# A minibinder against a phosphohistidine phosphatase

The starting design was a 63-residue minibinder that met its target, a phosphohistidine phosphatase from the Bacteroidota/Chlorobiota group, through the region around its second helix and a long acidic tail.

Target: MKKLIVLRHSKSSWKDHSLLDYERPLNKRGNTDGKKMSKFIRKFISSVDLLISSSSERTRLTSQYFQNEIEFKNSFFTKKLYHASSKEIIKNLCGIESKVKSVLLVGHNPGITEFINKTSEINIFNLPTTGIVIINYPIKSWSELDIKIGSVELIKFPKEI

Starting design: QEEYRRAERAIIRAIYEEYRRRGRPLDPSEVLAALRANGIDLDDPPWDGFELDDIDDDELPFV

The predicted pose of the binder on its target:
């Protein structure tokens, strides 16, 4: 059994017109939601084996809120997940070592919503910023991720708390 | 309120169409340029206090 916590980065700022999209930070609402959601998830999860995230500023800053509340054995940030398609997300997750049992994935839409719909029992229109879906896959190795449909343990959005 | 919602939808549509056209994420300056090309100038916003950051995340599922 493998557990995946899927997280869309928190709401980001459009205010600084000198930045590239890759460089956009969180806005005030994004910081509030990141803090709120990480404290909420801490009630259910105290430790995760691996954090894997896009390396963009907004995903990195969102990840920091969760790193402050949850223990991660390892963390990995990569540009390969920056606006990755669902196929690219699967490819990156399939490379995770079998000893890793739990993963927090921090990424971007539309790929992260498409990933949830392709690999789990639910079909959602949109994962909102700082939205969380927890999926349990009946697999022994992450290389089997695209073979079996995961069961959804939790769906939680910041507007719900 | 309906006038504000109509203006917001026009902004969202302009951003989405440019996102589709480019096939990649937009920088903030590119968003502004796309809005201006559609007759929307955020230096003279459609109502007082409007900011792009106010747009609901459900309306921008591609960022």
């Amino acid at each position: 059994m493998k557990k995946l916590i899927v997280l869309r980065h928190s709401k980001s700022s459009w205010k600084d017109h000198s930045l590239l999209d890759y460089e956009r930070p969180l806005n005030k609402r994004g910081n509030t939601d990141g803090k709120k959601m990480s404290k909420f998830i801490r009630k259910f999860i105290s430790s995760v084996d691996l954090l894997i995230s896009s390396s963009s500023e907004r995903t990195r800053l969102t990840s920091q809120y969760f790193q402050n509340e949850i223990e991660f054995k390892n963390s990995f940030f990569t540009k390969k997940l920056y606006h990755a398609s669902s196929k690219e997300i699967i490819k990156n997750l399939c490379g995770i070592e079998s000893k890793v049992k739990s993963v927090l994935l921090v990424g971007h839409n539309p790929g992260i919503t498409e990933f949830i719909n392709k690999t789990s029992e639910i079909n959602i229109f949109n994962l909102p910023t700082t939205g969380i879906v927890i999926i349990n896959y009946p697999i022994k190795s992450w290389s089997e991720l695209d073979i079996k449909i995961g069961s959804v343990e939790l769906i939680k959005f910041p507007k719900e708390i | 309120q309906e006038e504000y919602r109509r203006a917001e939808r026009a902004i969202i549509r302009a951003i989405y169409e440019e996102y589709r056209r480019r096939g990649r994420p937009l920088d903030p300056s590119e968003v502004l340029a796309a809005l201006r090309a559609n007759g929307i100038d955020l230096d003279d916003p459609p109502w007082d206090g409007f900011e792009l950051d106010d747009i609901d995340d459900d309306e921008l599922p591609f960022v």

In the binder's second helix, Pro28, Val31 and Leu32 covered target Trp14 and His17, while nearby Asp27 reached target Leu20 and Asp21. In the tail, Leu52, Asp53 and Val63 also met target Trp14, and Asp57 formed a salt bridge with target Lys11. All structures and changes in binding were computed, and none was checked by experiment.

Each design added substitutions to the best design so far, and they were carried forward only where stated.

## The Trp14 loop and its surroundings

Changing aspartate 27 to isoleucine and aspartate 56 to serine was predicted to be strongly deleterious. Binder Asp27 had hydrogen-bonded to the backbone of target Asp21, and binder Asp56 had paired with target Lys159. Isoleucine cannot supply that hydrogen bond, nor serine the charge, but the variant could not be placed reliably and the two effects were not separated.

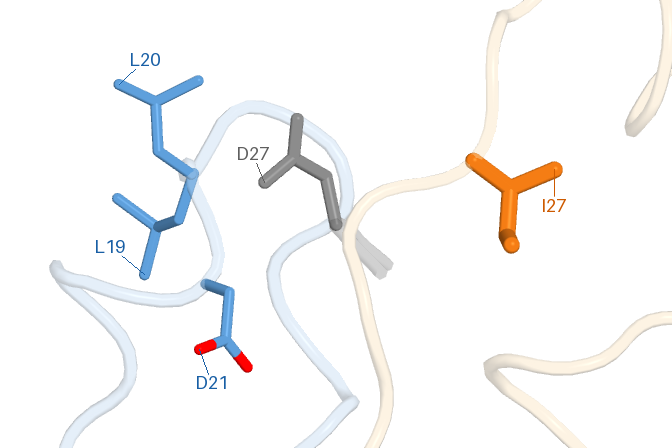
Aspartate 27 (gray) to isoleucine (orange), overlaid on the earlier pose beside target Leu19, Leu20 and Asp21 (blue). These views use one predicted model apiece and draw its polar contacts as dashes; the discussion ignores those that don't recur across predictions.

A design with aspartate 53 changed to glycine ranked lower. The aspartate had rested against target Ser13 and Lys15 and hydrogen-bonded to the Trp14 backbone, whereas glycine only grazed the target. A new bond from binder Asp57 to the backbone of target Thr129 apparently did not make up for the missing side chain.

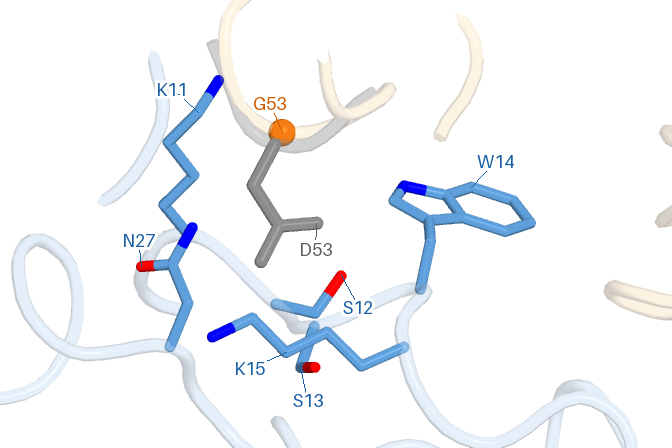
Aspartate 53 to glycine, with target Lys11 through Lys15 and Asn27.

For proline 28 to isoleucine with aspartate 56 to serine, the predicted effect was sharply negative. Binder Pro28 had nestled among target Trp14, His17 and Arg24, and no dependable pose emerged for the variant. The compact ring may suit that niche, although the charge facing target Lys159 was removed too.

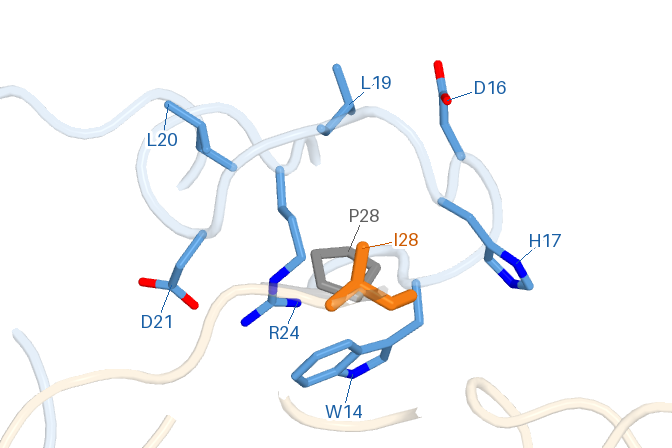
Proline 28 to isoleucine, near target Trp14, His17 and Arg24.

With isoleucine 12 to valine and tyrosine 19 to leucine, both in the first helix, the modelled interface improved, and both were kept. The tyrosine had brushed target Pro110, but neither new residue made a steady contact, so direct interactions did not explain the gain. Elsewhere, binder Asp57 picked up target Pro128 and the Thr129 backbone, while binder Glu51 lost its salt bridge to target Lys15.

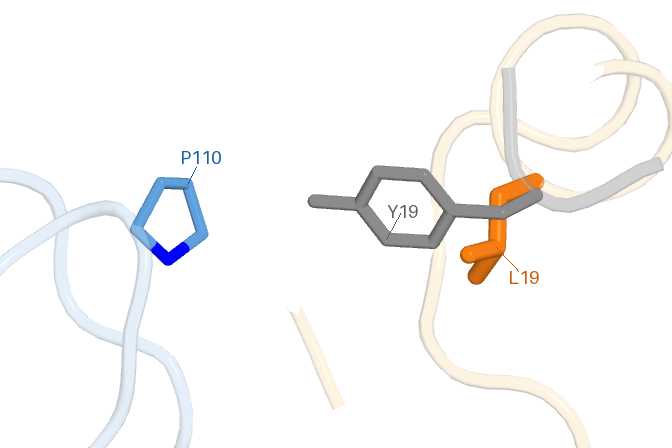
Tyrosine 19 to leucine, with target Pro110.

Lengthening aspartate 53 to glutamate was expected to hurt. The glutamate kept the bond to the backbone of target Trp14 and added others, including bonds to target Ser13, Asn27 and the Lys15 backbone. These richer contacts left the lower rank unexplained.

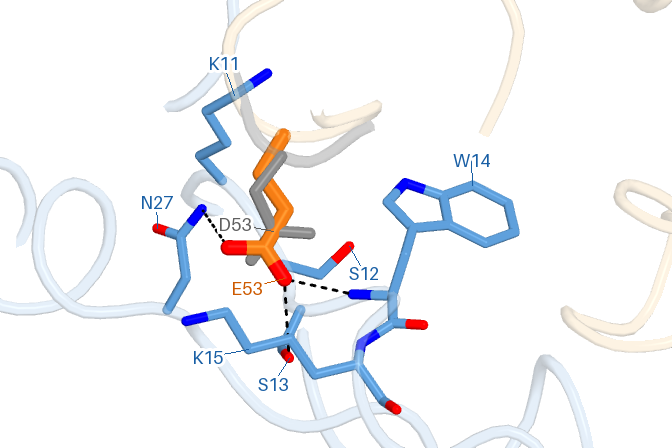
Aspartate 53 to glutamate, with target Lys11 through Lys15 and Asn27.

The substitution of leucine 52 to lysine ranked far lower. Leucine had lain against target Trp14, and the variant had no reliable placement. A charged, flexible side chain was probably a poor replacement for nonpolar cover on the indole ring.

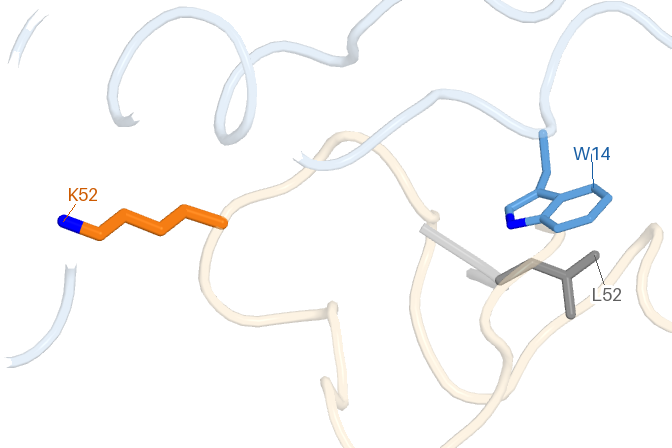
Leucine 52 to lysine, overlaid on the earlier pose beside target Trp14.

## The binder's C-terminal tail

Changing valine 63 to threonine was predicted to be beneficial and was carried forward. The terminal valine had touched target Trp14 and bonded to target Arg8 through its backbone. Threonine kept the packing, bonded to Arg8 through its side chain, and reached target Arg24 and Arg58 with its backbone. A similarly shaped but more polar residue plausibly suited this arginine-rich site.

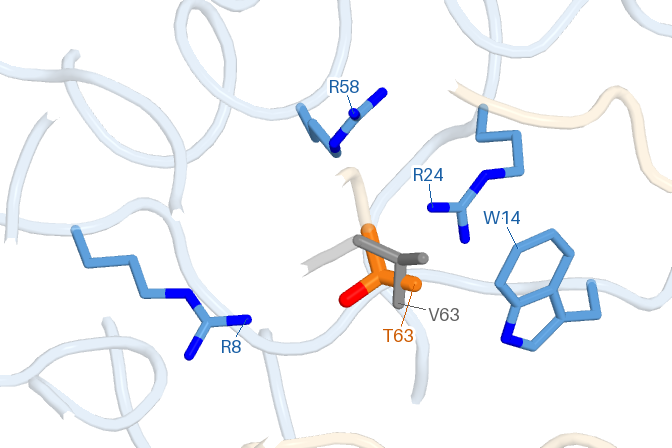
Valine 63 to threonine, among target Arg8, Trp14, Arg24 and Arg58.

The modelled interface deteriorated severely on changing phenylalanine 62 to glutamine. The ring had sat against target His83 and Pro110, with a backbone-to-backbone bond to target Asn109. Glutamine yielded no trustworthy pose, suggesting that this patch needed a broad, largely nonpolar partner.

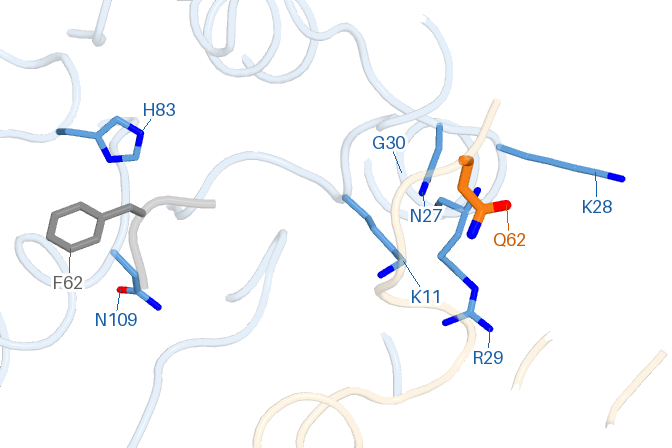
Phenylalanine 62 to glutamine, overlaid on the earlier pose with target residues including His83 and Asn109.

Aspartate 58 to serine, combined with leucine 60 to serine, was expected to hurt greatly. Binder Asp58 had touched target Pro128 and hydrogen-bonded to Thr129, with backbone bonds to target Arg8 and Asn126, while binder Leu60 had only skimmed Arg8. The variant could not be positioned with confidence, and either substitution could have been responsible.

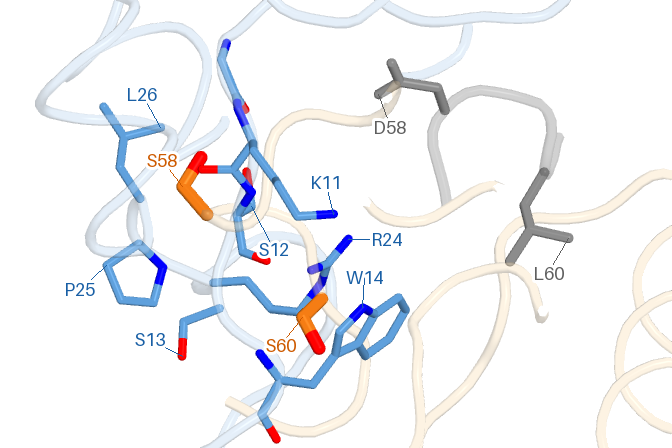
Aspartate 58 and leucine 60 to serine, overlaid on the earlier pose with target Ser10 through Trp14 and Arg24.

Glutamate 59 to serine was predicted to be neutral and was not retained. Packing against target Phe125 gave way to a faint contact with target Asn126, which suggested that neither that packing nor this particular charge contributed much.

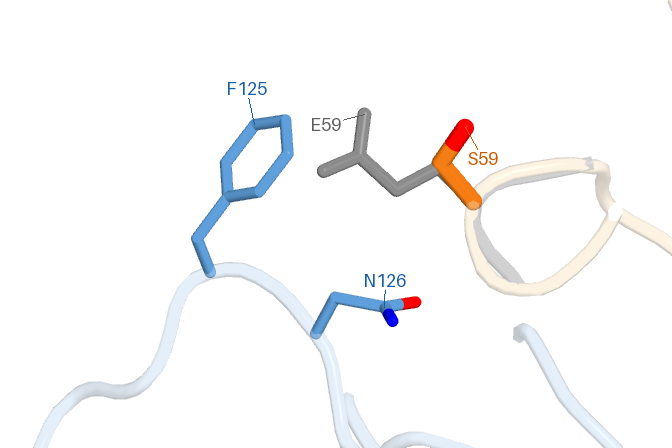
Glutamate 59 to serine, with target Phe125 and Asn126.

## The second helix and the tail together

A design combining proline 28 to histidine and phenylalanine 62 to tyrosine ranked far lower. Tyrosine preserved the phenylalanine's contacts. Histidine hydrogen-bonded to target His17 but gave up target Trp14 and Arg24, and binder Asp27 and Leu32 lost their contacts too. The losses pointed toward position 28, though it was not changed alone.

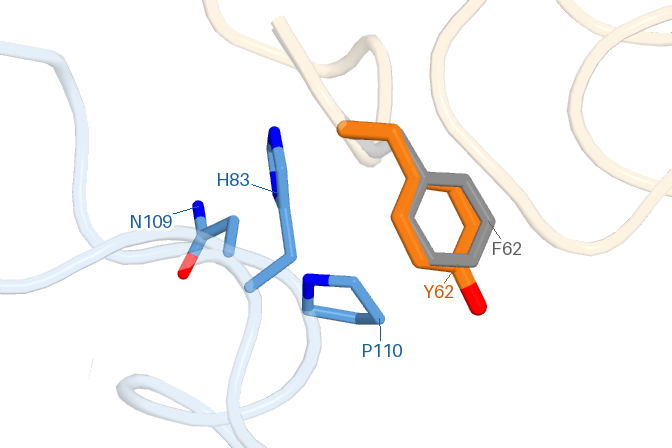
Phenylalanine 62 to tyrosine, with target His83, Asn109 and Pro110.

The predicted effect of proline 28 to glutamine with leucine 52 to glutamine was strongly negative. Both original residues had leaned on target Trp14, and no convincing pose remained. Flexible amides probably could not replace their nonpolar surfaces.

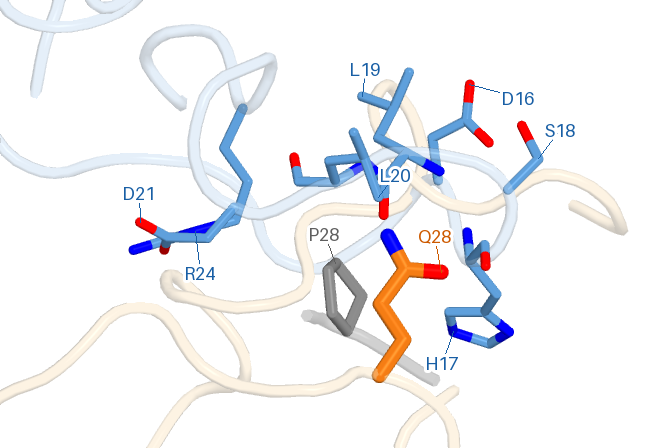
Proline 28 to glutamine, overlaid on the earlier pose near target His17, Asp21 and Arg24.

Aspartate 27 to threonine together with leucine 60 to threonine was predicted to be highly deleterious. The variant's placement was uncertain. Threonine may have failed to reproduce the aspartate's bond to the backbone of target Asp21, but binder Leu60 could also have mattered, perhaps by shaping the tail.

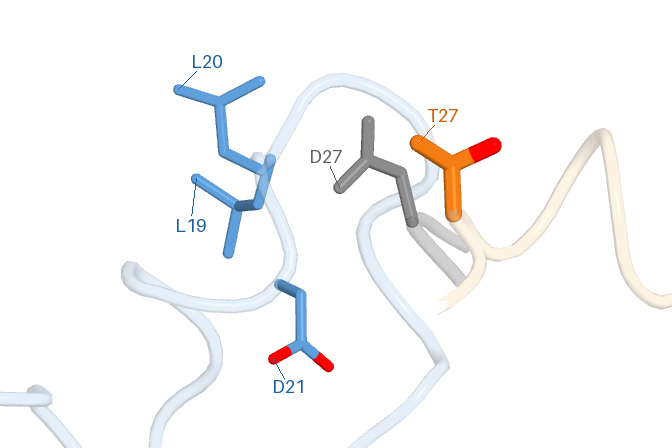
Aspartate 27 to threonine, beside target Leu19, Leu20 and Asp21.

With glutamate 51 to lysine and aspartate 53 to glutamate, the design ranked higher, and both were carried forward. Binder Glu51 had grazed target Lys15, while the lysine made no lasting contact. Binder Glu53 kept the bonds to target Ser13 and the Trp14 backbone and added one to the Lys15 backbone. Binder Pro61 gained target Pro110, and binder Thr63 lost its bond to target Arg8. Since Glu53 alone had ranked lower earlier, the gain may have depended on binder Lys51 or on the Thr63 now present.

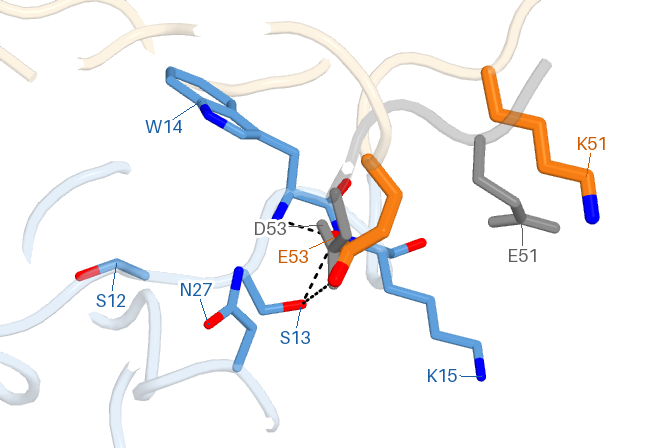
Aspartate 53 to glutamate and glutamate 51 to lysine, with target Ser12 through Lys15 and Asn27.

Leucine 32 to arginine with aspartate 57 to glutamate made the modelled interface deteriorate sharply. Arginine lost the leucine's contact with target His17. Glutamate paired with target Arg8, abandoning the aspartate's salt bridge to target Lys11 and hydrogen bond to Trp14. The pose shifted and binder Phe62 left target His83, so the damage seemed to extend beyond the substituted sites.

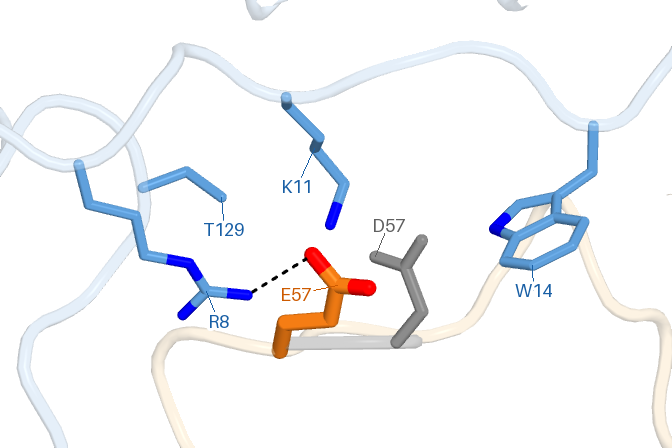
Aspartate 57 to glutamate, with target Arg8, Lys11, Trp14 and Thr129.

Serine 29 to threonine plus leucine 32 to glutamate was expected to hurt badly. The leucine had packed against target His17, which the serine scarcely reached, and the variant gave no reliable pose. As with arginine, charge at position 32 may have spoiled this packing, but neither was tested alone.

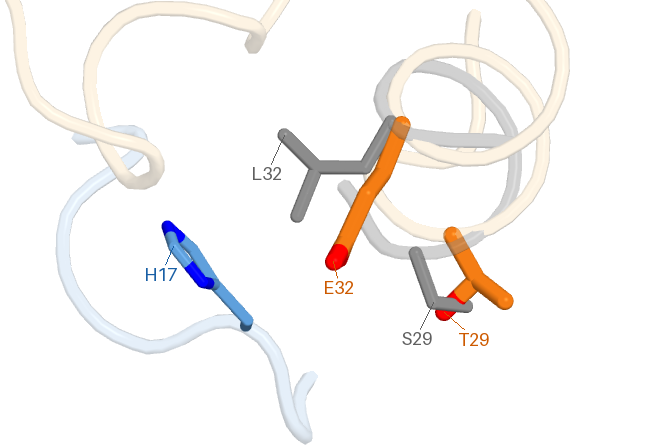
Leucine 32 to glutamate and serine 29 to threonine, overlaid on the earlier pose beside target His17.

## The arginine cluster and the His83 patch

Returning threonine 63 to valine ranked far lower. Packing on target Trp14 persisted, but the backbone bonds moved from target Arg24 and Arg58 to Arg8 and His9. Binder Asp57, Pro61 and Phe62 also lost contacts with target Trp14, Pro110 and His83, respectively. Threonine's advantage thus seemed to lie in how it seated the tail, since its own bond to target Arg8 had already gone.

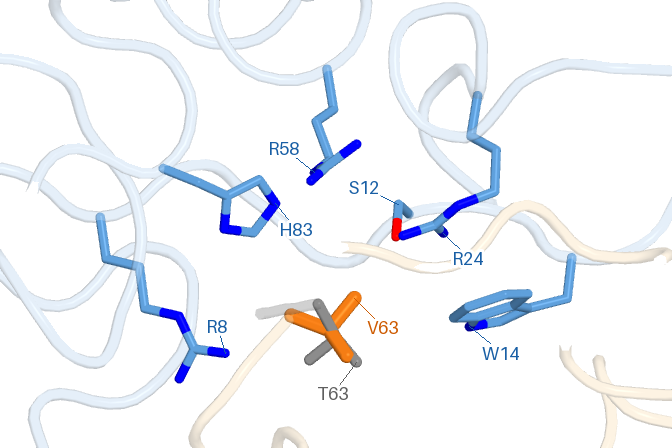
Threonine 63 to valine, with target Arg8, Trp14, Arg24, Arg58 and His83.

Pairing glutamate 59 to aspartate with threonine 63 to valine had a large negative predicted effect. The shorter acid no longer touched target Phe125, and valine again bonded to target Arg8 and His9 through its backbone. Binder Leu52 slid from target Trp14 to His17, and binder Asp56 replaced Asp57 opposite target Lys11. Valine alone had produced a large drop, so the aspartate's share was unclear.

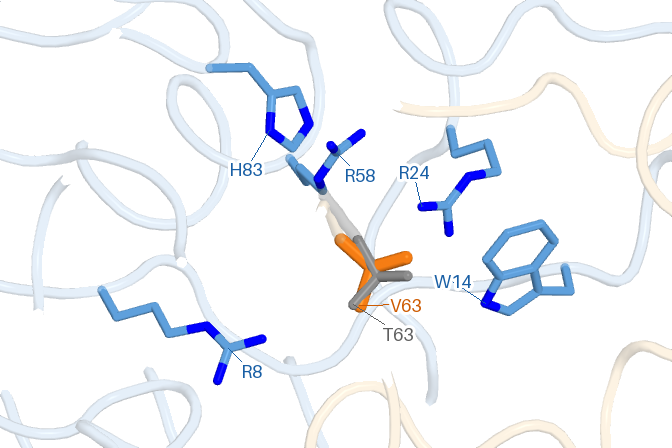
Threonine 63 to valine, among target Arg8, Trp14, Arg24, Arg58 and His83.

Valine 31 to methionine with phenylalanine 62 to tyrosine ranked about level and was not kept. Methionine still met target Trp14, and tyrosine preserved the contacts with target His83, Pro110 and Asn109. Both positions appeared to tolerate related side chains, at least in combination.

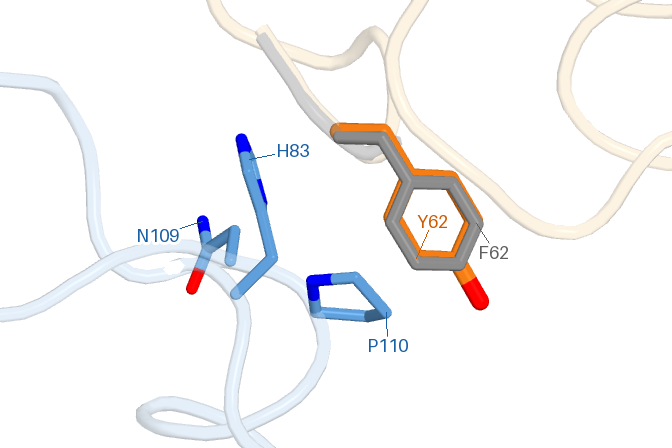
Phenylalanine 62 to tyrosine, beside target His83, Asn109 and Pro110.

## The whole interface

The best design overall carried isoleucine 12 to valine, tyrosine 19 to leucine, glutamate 51 to lysine, aspartate 53 to glutamate and valine 63 to threonine. It ranked far above the start, with a confidently predicted interface.

Final design: QEEYRRAERAIVRAIYEELRRRGRPLDPSEVLAALRANGIDLDDPPWDGFKLEDIDDDELPFT

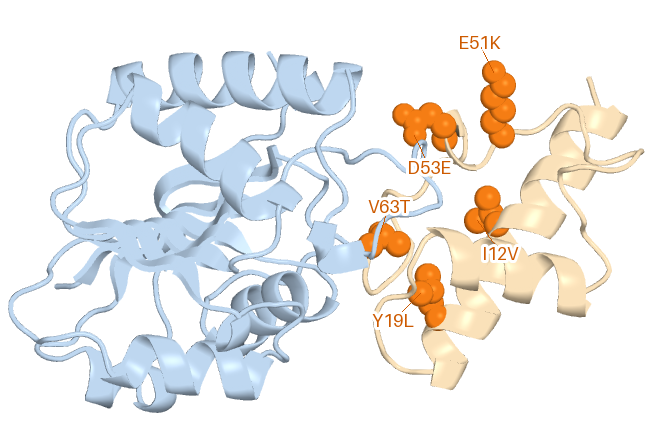
The final complex, with the target pale blue, the binder pale orange and side chains that differ from the start as orange spheres.

The predictions favored nonpolar cover for target Trp14 and His17, supplied by binder Pro28, Val31, Leu32 and Leu52, with binder Asp27 bonding to the adjacent target backbone. In the tail, they favored an aromatic ring at position 62 against target His83 and Pro110, and threonine over valine at position 63 by target Arg24 and Arg58. The best design also kept binder Asp57 on target Lys11, binder Asp58 on target Thr129, and an acid at position 53 along the Trp14 loop, where the preferred length appeared to depend on context. Binder position 59 tolerated serine.

The clearest things to avoid in the binder were lysine at 52, glycine at 53 and glutamine at 62. Every design that replaced binder Asp27, Pro28, Leu32, Asp56, Asp57, Asp58 or Leu60 also ranked far lower, though always with a second substitution, so the predictions favored keeping these residues without establishing the worth of each.